# Nanobody variants against a DksA C4-type domain-containing protein

A loop tryptophan marks the site on this DksA C4-type domain-containing protein, where aromatic and leucine side chains lie beside a cluster of acidic residues. All structures and binding effects described here are predicted by computation, not measured at the bench.

Target sequence: MSEPGILLTARALVLHDLAARGFDDAVTVSALEDAVAERQWWLDQWPDGAEHIAGLVAQDMQDRLTDSGVRWPRCTACDDLNDHELRIEPELGPDPHWVCERAGISVSRLGQLT

Starting nanobody: EVQLVESGGGLVQPGGSLTLSCAASGFTVSNYAAAWYRQAPGKKRELVAGILTDDVLLYMDSVKGRFTISRDNAKNSVYLQMNSLRAEDTAVYYCATTSGRRAIRRILDGEDLLWGQGTLVTVSS

Predicted structure:
Amino acid sequence: MSEPGILLTARALVLHDLAARGFDDAVTVSALEDAVAERQWWLDQWPDGAEHIAGLVAQDMQDRLTDSGVRWPRCTACDDLNDHELRIEPELGPDPHWVCERAGISVSRLGQLT
Amino acid sequence: EVQLVESGGGLVQPGGSLTLSCAASGFTVSNYAAAWYRQAPGKKRELVAGILTDDVLLYMDSVKGRFTISRDNAKNSVYLQMNSLRAEDTAVYYCATTSGRRAIRRILDGEDLLWGQGTLVTVSS
């Protein structure tokens, strides 16, 4: 399995979903590059993790954005008046989805946010 | 009081086996992701194996096929079965748990974890 192709795919999927919500500025793209680079090291230590990398990078970006006070991606799929973010489910899996845990619904596959 | 207590460490010859135990008290361990880490002298603490709340397992390449992580909910404990031990497995082994969102990130990065005190494993002839 090509390690560079997996990381490029993960980057592309997460960047798509960032851009879908307006987070494609240079600072965010740089943070995404850093997150991808950190998971490159993990692939050497944990080759079985290759199929989970896209979901991990999405979660990395959620934490980085949360640290700067940004909730991404905001849920628009339910009637809850309190702002909340979608969650990657499963946390480890080859087909991660954005899920609204309050409504218990899958919103989209990672990389397909609108 | 919430705590984790590791046991089962000791001196073992190369090729031997040990079972490490991590007993949780003050909380139900199956509601949390759990992992084993190890730290050799002069080295960074490194992840060895993990088990998520949905029983998804992960193993670092250095131990895959030799180590098995498991959980026994009746005993509120996490285990690490170590087989085919090598000198480079010598380390203090730590159990850790975490809950909340994105537990896999905290386990991989070693952040915001509840740690045990550690148990020493020495692999030497």
């Amino acid at each position: 399995m090509s390690e560079p192709g997996i990381l490029l795919t993960a980057r592309a999927l997460v960047l798509h979903d960032l851009a879908a919500r307006g987070f494609d500025d240079a600072v965010t793209v740089s943070a995404l590059e850093d997150a991808v680079a950190e998971r490159q090291w993990w692939l050497d230590q944990w080759p079985d993790g290759a199929e989970h990398i896209a979901g991990l990078v999405a979660q990395d970006m959620q934490d980085r954005l949360t640290d700067s006070g940004v909730r991404w991606p905001r849920c628009t799929a339910c009637d809850d008046l309190n702002d909340h973010e979608l969650r990657i489910e499963p946390e480890l899996g080859p087909d991660p989805h954005w899920v609204c845990e309050r409504a218990g619904i899958s919103v989209s596959r990672l990389g397909q946010l609108t | 009081e919430v705590q984790l207590v590791e046991s089962g460490g000791g001196l073992v010859q190369p090729g031997g086996s040990l079972t490490l135990s991590c007993a949780a008290s003050g909380f139900t361990v199956s509601n949390y992701a759990a992992a084993w880490y190890r730290q050799a002298p002069g080295k960074k603490r490194e992840l060895v194996a993990g088990i998520l709340t949905d029983d998804v397992l992960l193993y670092m390449d250095s131990v895959k096929g030799r180590f098995t992580i498991s959980r026994d909910n009746a005993k509120n404990s996490v285990y690490l079965q170590m087989n085919s031990l090598r000198a480079e497995d010598t380390a203090v082994y730590y159990c850790a748990t975490t809950s909340g969102r994105r537990a896999i990130r905290r386990i991989l990065d070693g952040e915001d974890l509840l740690w045990g005190q550690g148990t020493l494993v020495t692999v030497s002839s």

Numbering is sequential along each chain. Each variant is made from, and compared with, the template, the best design so far.

## 1. L58G and R102L

Together, L58G and R102L are predicted to be very harmful. In the template, L58 of CDR2 rests against target W46, while R102 of CDR3 forms salt bridges with target D63 and E85. The variant has no reliable pose, plausibly because glycine removes hydrophobic surface and leucine cannot pair with acids.

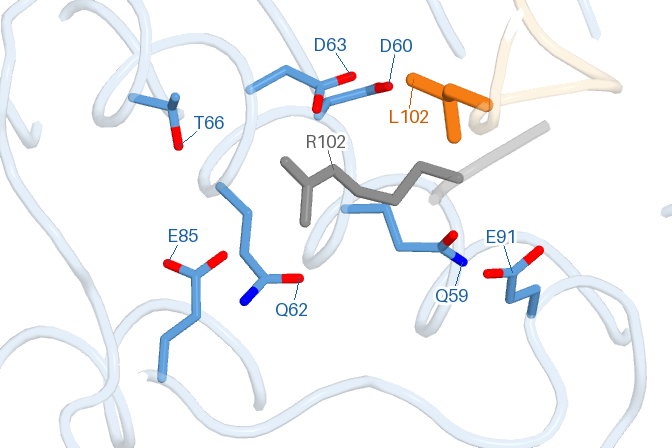
R102L near target D63, E85 and E91, with the old side chain gray, the new one orange and target residues blue. These views use one predicted model apiece and draw its polar contacts as dashes; the text follows the consensus of the predictions, so the two can differ.

## 2. I104L, L108F and D109Y

The variant with I104L, L108F and D109Y is expected to be a much weaker binder. Template I104 touches target L56, E91 and L92, L108 meets target W42, W46 and L56, and D109 pairs with target R39. The new contacts are uncertain, but tyrosine forfeits that salt bridge, and the added rings may crowd CDR3.

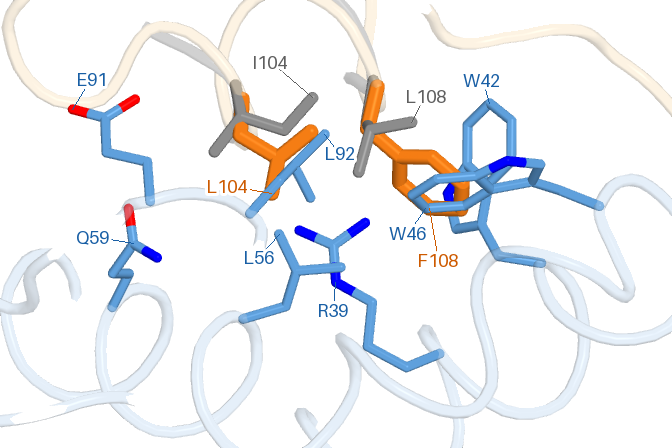
I104L and L108F, overlaid on the template's pose, near target W42, W46, L56 and L92.

## 3. I104L and L108F

I104L and L108F are predicted to diminish binding sharply. No dependable complex emerges even with binder D109 retained. Both mutations preserve hydrophobicity, which suggests a problem of shape around target W42, W46 and L56.

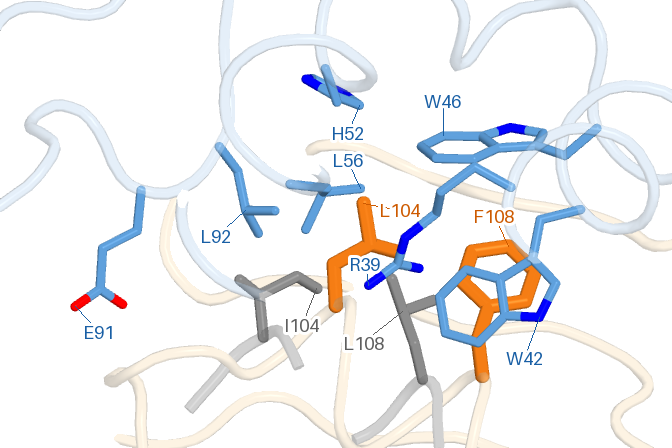
I104L and L108F beside target W42, W46, H52 and L56.

## 4. Y59P, R101Y and L108Y

The predicted effect of Y59P, R101Y and L108Y is strongly negative. Template Y59 only grazes target W46, whereas R101 forms salt bridges with target E85 and E101. The variant cannot be placed confidently; lost charge pairing, a backbone strained by proline and extra bulk at binder position 108 could each contribute.

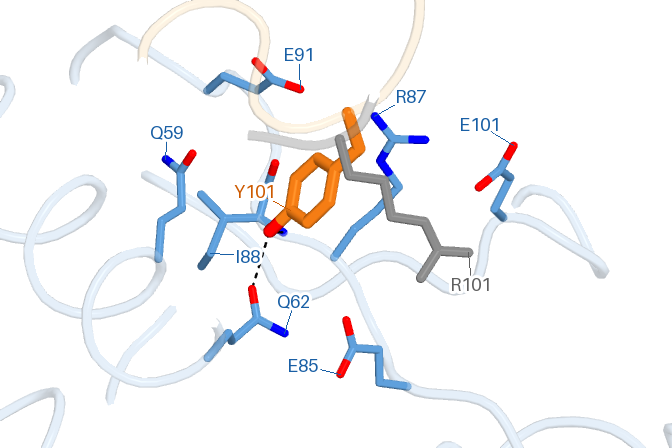
R101Y near target E85, R87 and E101.

## 5. L52H, L108P and D109K

Combining L52H, L108P and D109K is predicted to be severely harmful. Template L52 contacts target L92, a nonpolar partner less suited to histidine. Proline may distort CDR3, and lysine would bring positive charge toward target R39, although no trustworthy pose supports these inferences.

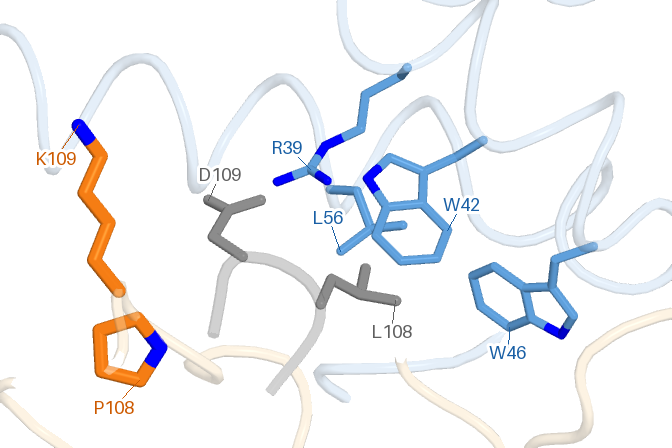
D109K and L108P, overlaid on the template's pose, near target R39, W42, W46 and L56.

## 6. G100L and L108Y

With G100L and L108Y, the nanobody is expected to be a far weaker binder. Template G100 scarcely reaches target E91, but may give CDR3 useful backbone freedom. Tyrosine may also fit poorly against the target tryptophans that binder L108 contacts. The variant's placement is unresolved.

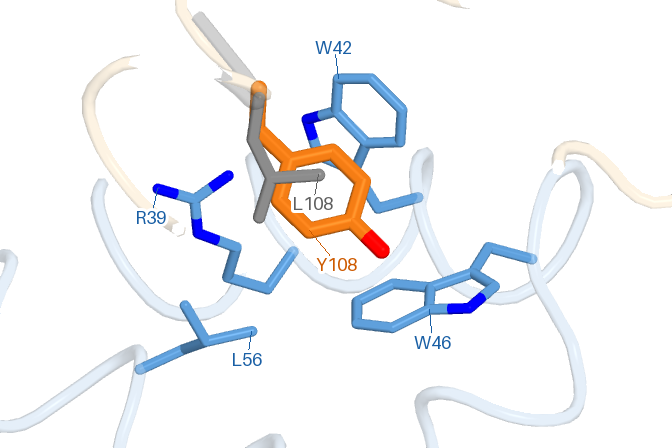
L108Y, overlaid on the template's pose, beside target W42, W46 and L56.

## 7. L57F and A103Y

L57F and A103Y are predicted to boost binding. Binder F57 brushes target W46, where leucine had no stable contact, and Y103 keeps alanine's backbone hydrogen bond to target E91.

The pose shifts: binder L52 and V56 gain contact with target W46, and V56 also reaches target H52. Framework residues M60, D61 and K64 lose packing against target W46, P47 and D48, respectively. The gain may therefore reflect closer seating of CDR2. Both mutations enter the template.

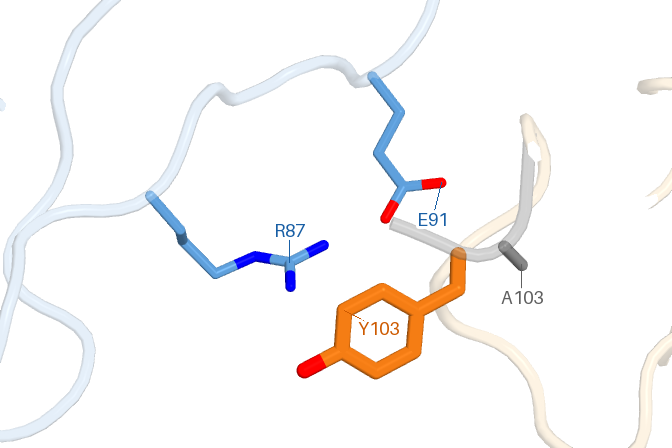
A103Y near target R87 and E91.

## 8. Y103A and I104L

For the reversion Y103A with I104L, the predicted effect is positive. Template I104 lies against target L92, while the new leucine also reaches target W46, H52 and L56. Its different branching may suit this largely hydrophobic surface, although both mutated positions lose their backbone hydrogen bonds to target E91.

Binder R101 takes over from R102 in pairing with target E101 and approaching target R87, and binder V56 leaves target H52. Both mutations are carried forward, their contributions unseparated.

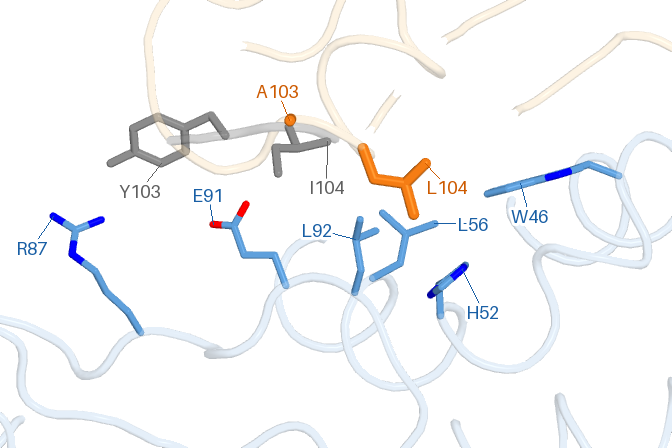
I104L and Y103A near target W46, H52, L56, E91 and L92.

## 9. A34V and L108F

A34V with L108F is predicted to diminish binding greatly. Template A34 has no persistent target contact, and L108 sits against target W42. The variant yields no credible pose. Its resemblance to variant 3 casts suspicion on the shared phenylalanine.

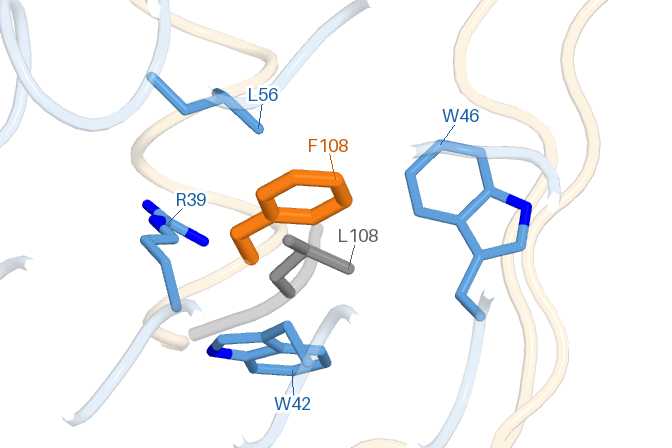
L108F beside target R39, W42, W46 and L56.

## 10. F57W and L104D

F57W and L104D are predicted to be highly harmful. Binder W57 loses the backbone hydrogen bond that F57 makes to target W46 in this template. Binder D104 keeps target L92 and bonds to target E91 through its backbone, but gives up leucine's contacts with target W46, H52 and L56. A carboxylate is probably costly to bury there. Binder L108 gains target W46 and L56, while L52 loses target W46.

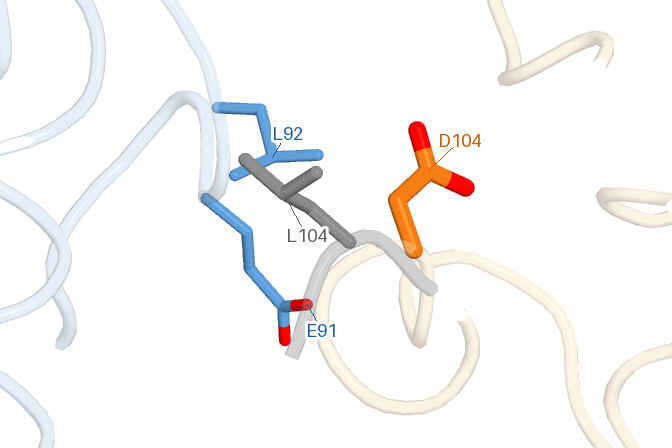
L104D near target E91 and L92, with the old binder overlaid on the new pose.

## 11. N31T, A34V and T98V

The variant carrying N31T, A34V and T98V is expected to be a stronger binder. None of these positions touches the target consistently, before or after, so direct contacts do not explain the result.

Elsewhere, binder V56, L58 and R102 gain packing against target H52, W42 and Q62, respectively. Binder R101 moves away from the like-charged target R87, and F57 loses its bond to target W46. The β-branched side chains may adjust how the loops sit. This variant becomes the template.

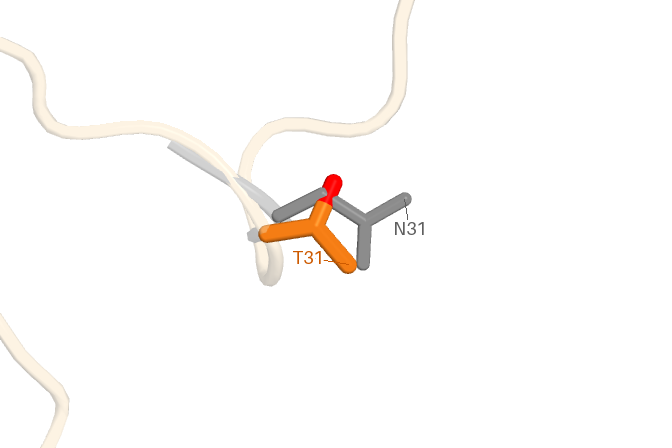
N31T, with no target residue near enough to draw.

## 12. R105Y and L108F

R105Y and L108F have a strongly negative predicted effect. Template R105 lies along target L56 and Q59 and forms salt bridges with target D60 and D63, which tyrosine cannot replace. Phenylalanine again enlarges binder position 108, and no binding mode is established.

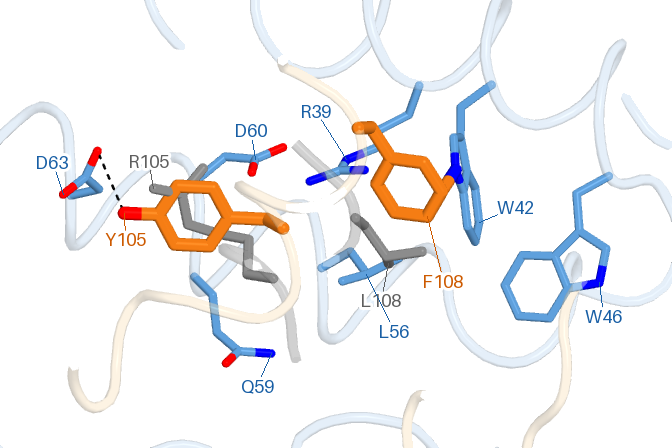
R105Y and L108F near target W42, W46, D60 and D63.

## 13. L52I and L108V

A much weaker binder is expected from L52I and L108V. Template L52 spans target W46 and L92, and L108 contacts target W42, W46 and L56. The new pose is uncertain, but branching nearer the backbone, together with valine's shorter reach, may spoil the fit.

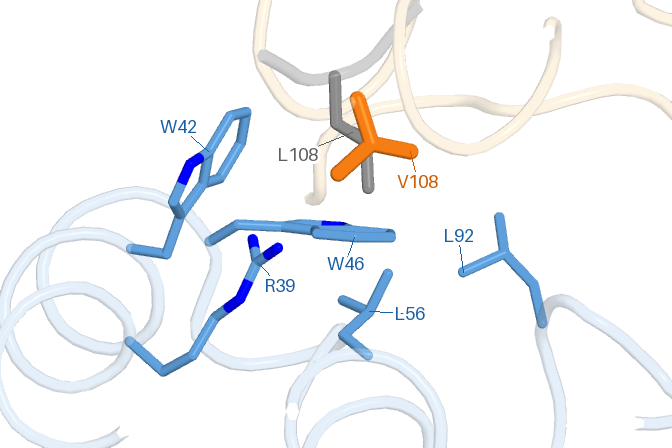
L108V beside target W42, W46, L56 and L92.

## 14. R102Y and D109L

R102Y and D109L are predicted to diminish binding. Binder Y102 keeps a hydrogen bond to target Q62 and adds one to the backbone of target I88, but loses arginine's salt bridges with target D63 and E85. Binder L109 trades aspartate's polar bonds with target R39 and W42 for packing against target W42, L56 and L92. These gains apparently fall short of the losses, even with binder R106 now pairing with target D63.

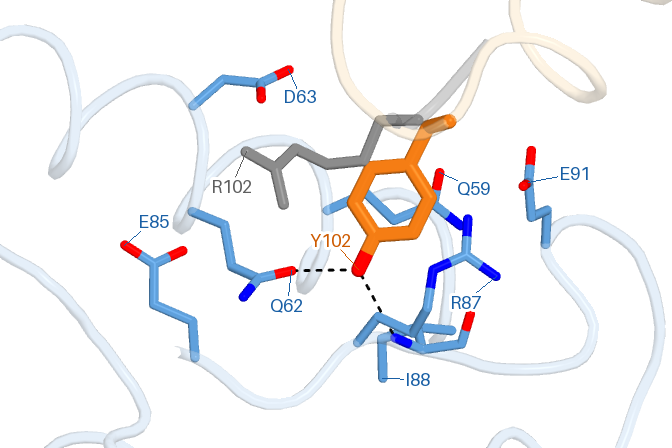
R102Y near target Q62, D63, E85 and I88.

## 15. A103K, L104M and D109K

A103K, L104M and D109K are predicted to be very harmful together. In the current template, A103 and L104 both make backbone hydrogen bonds to target E91, and D109 engages target R39 and W42. No convincing complex is obtained; repulsion between binder K109 and target R39 is one possible cause.

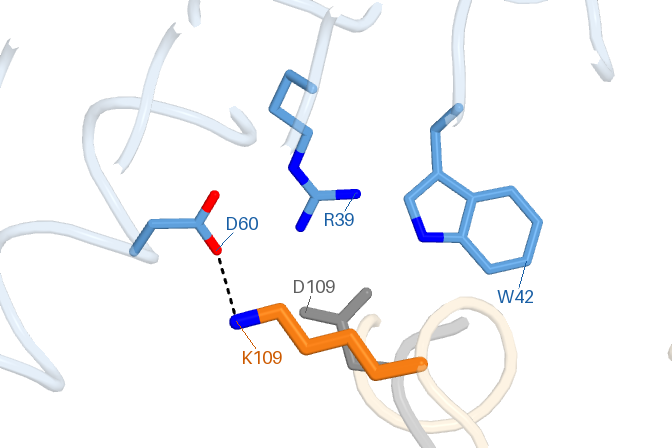
D109K near target R39, W42 and D60.

## 16. V56M and L104R

For V56M with L104R, the predicted effect is sharply negative. Template V56 nestles against target W46 and H52, and L104 against target E91 and L92. The variant's contacts cannot be assigned, but both replacements are longer, and arginine, like aspartate earlier, puts charge at a position otherwise held by hydrophobic residues.

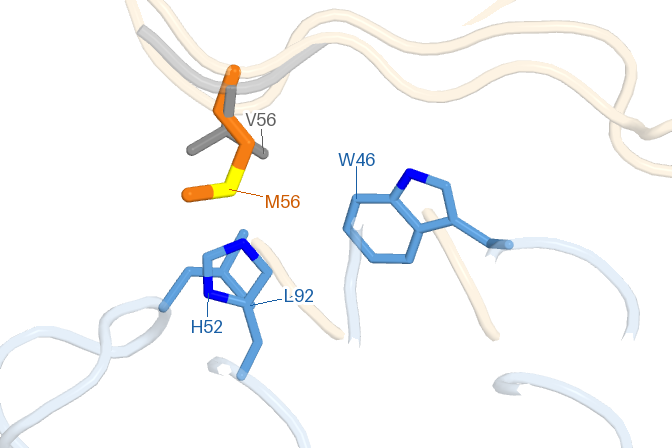
V56M, overlaid on the template's pose, near target W46, H52 and L92.

## The final design and the target's preferences

Variant 11 is the best overall and is expected to be a much stronger binder than the start, from which it differs by N31T, A34V, L57F, T98V and I104L.

Final sequence: EVQLVESGGGLVQPGGSLTLSCAASGFTVSTYAVAWYRQAPGKKRELVAGILTDDVFLYMDSVKGRFTISRDNAKNSVYLQMNSLRAEDTAVYYCATVSGRRALRRILDGEDLLWGQGTLVTVSS

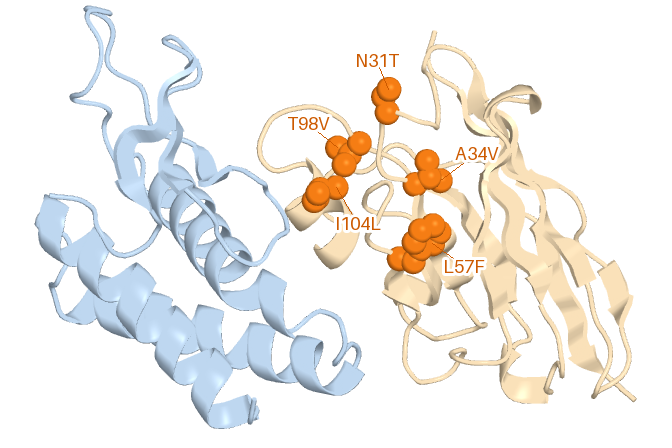
The final complex, with the target pale blue, the binder pale orange and side chains that differ from the start as orange spheres.

The predictions favor aliphatic side chains over target W42, W46, L56 and L92, supplied by binder L47, L52, V56, L58, M60, L104 and L108. They also favor complementary charges: binder R101, R102 and R105 toward the acidic cluster of target D60, D63 and E85, binder K64 toward target D48, and binder D109 toward target R39. The binder backbone at 102–104 holds target E91.

They disfavor replacing those arginines with neutral residues, removing the acid at 109, placing charge at 104, or exchanging L108 for an aromatic residue, valine or proline. Because every variant combines mutations, these preferences for individual positions remain inferences.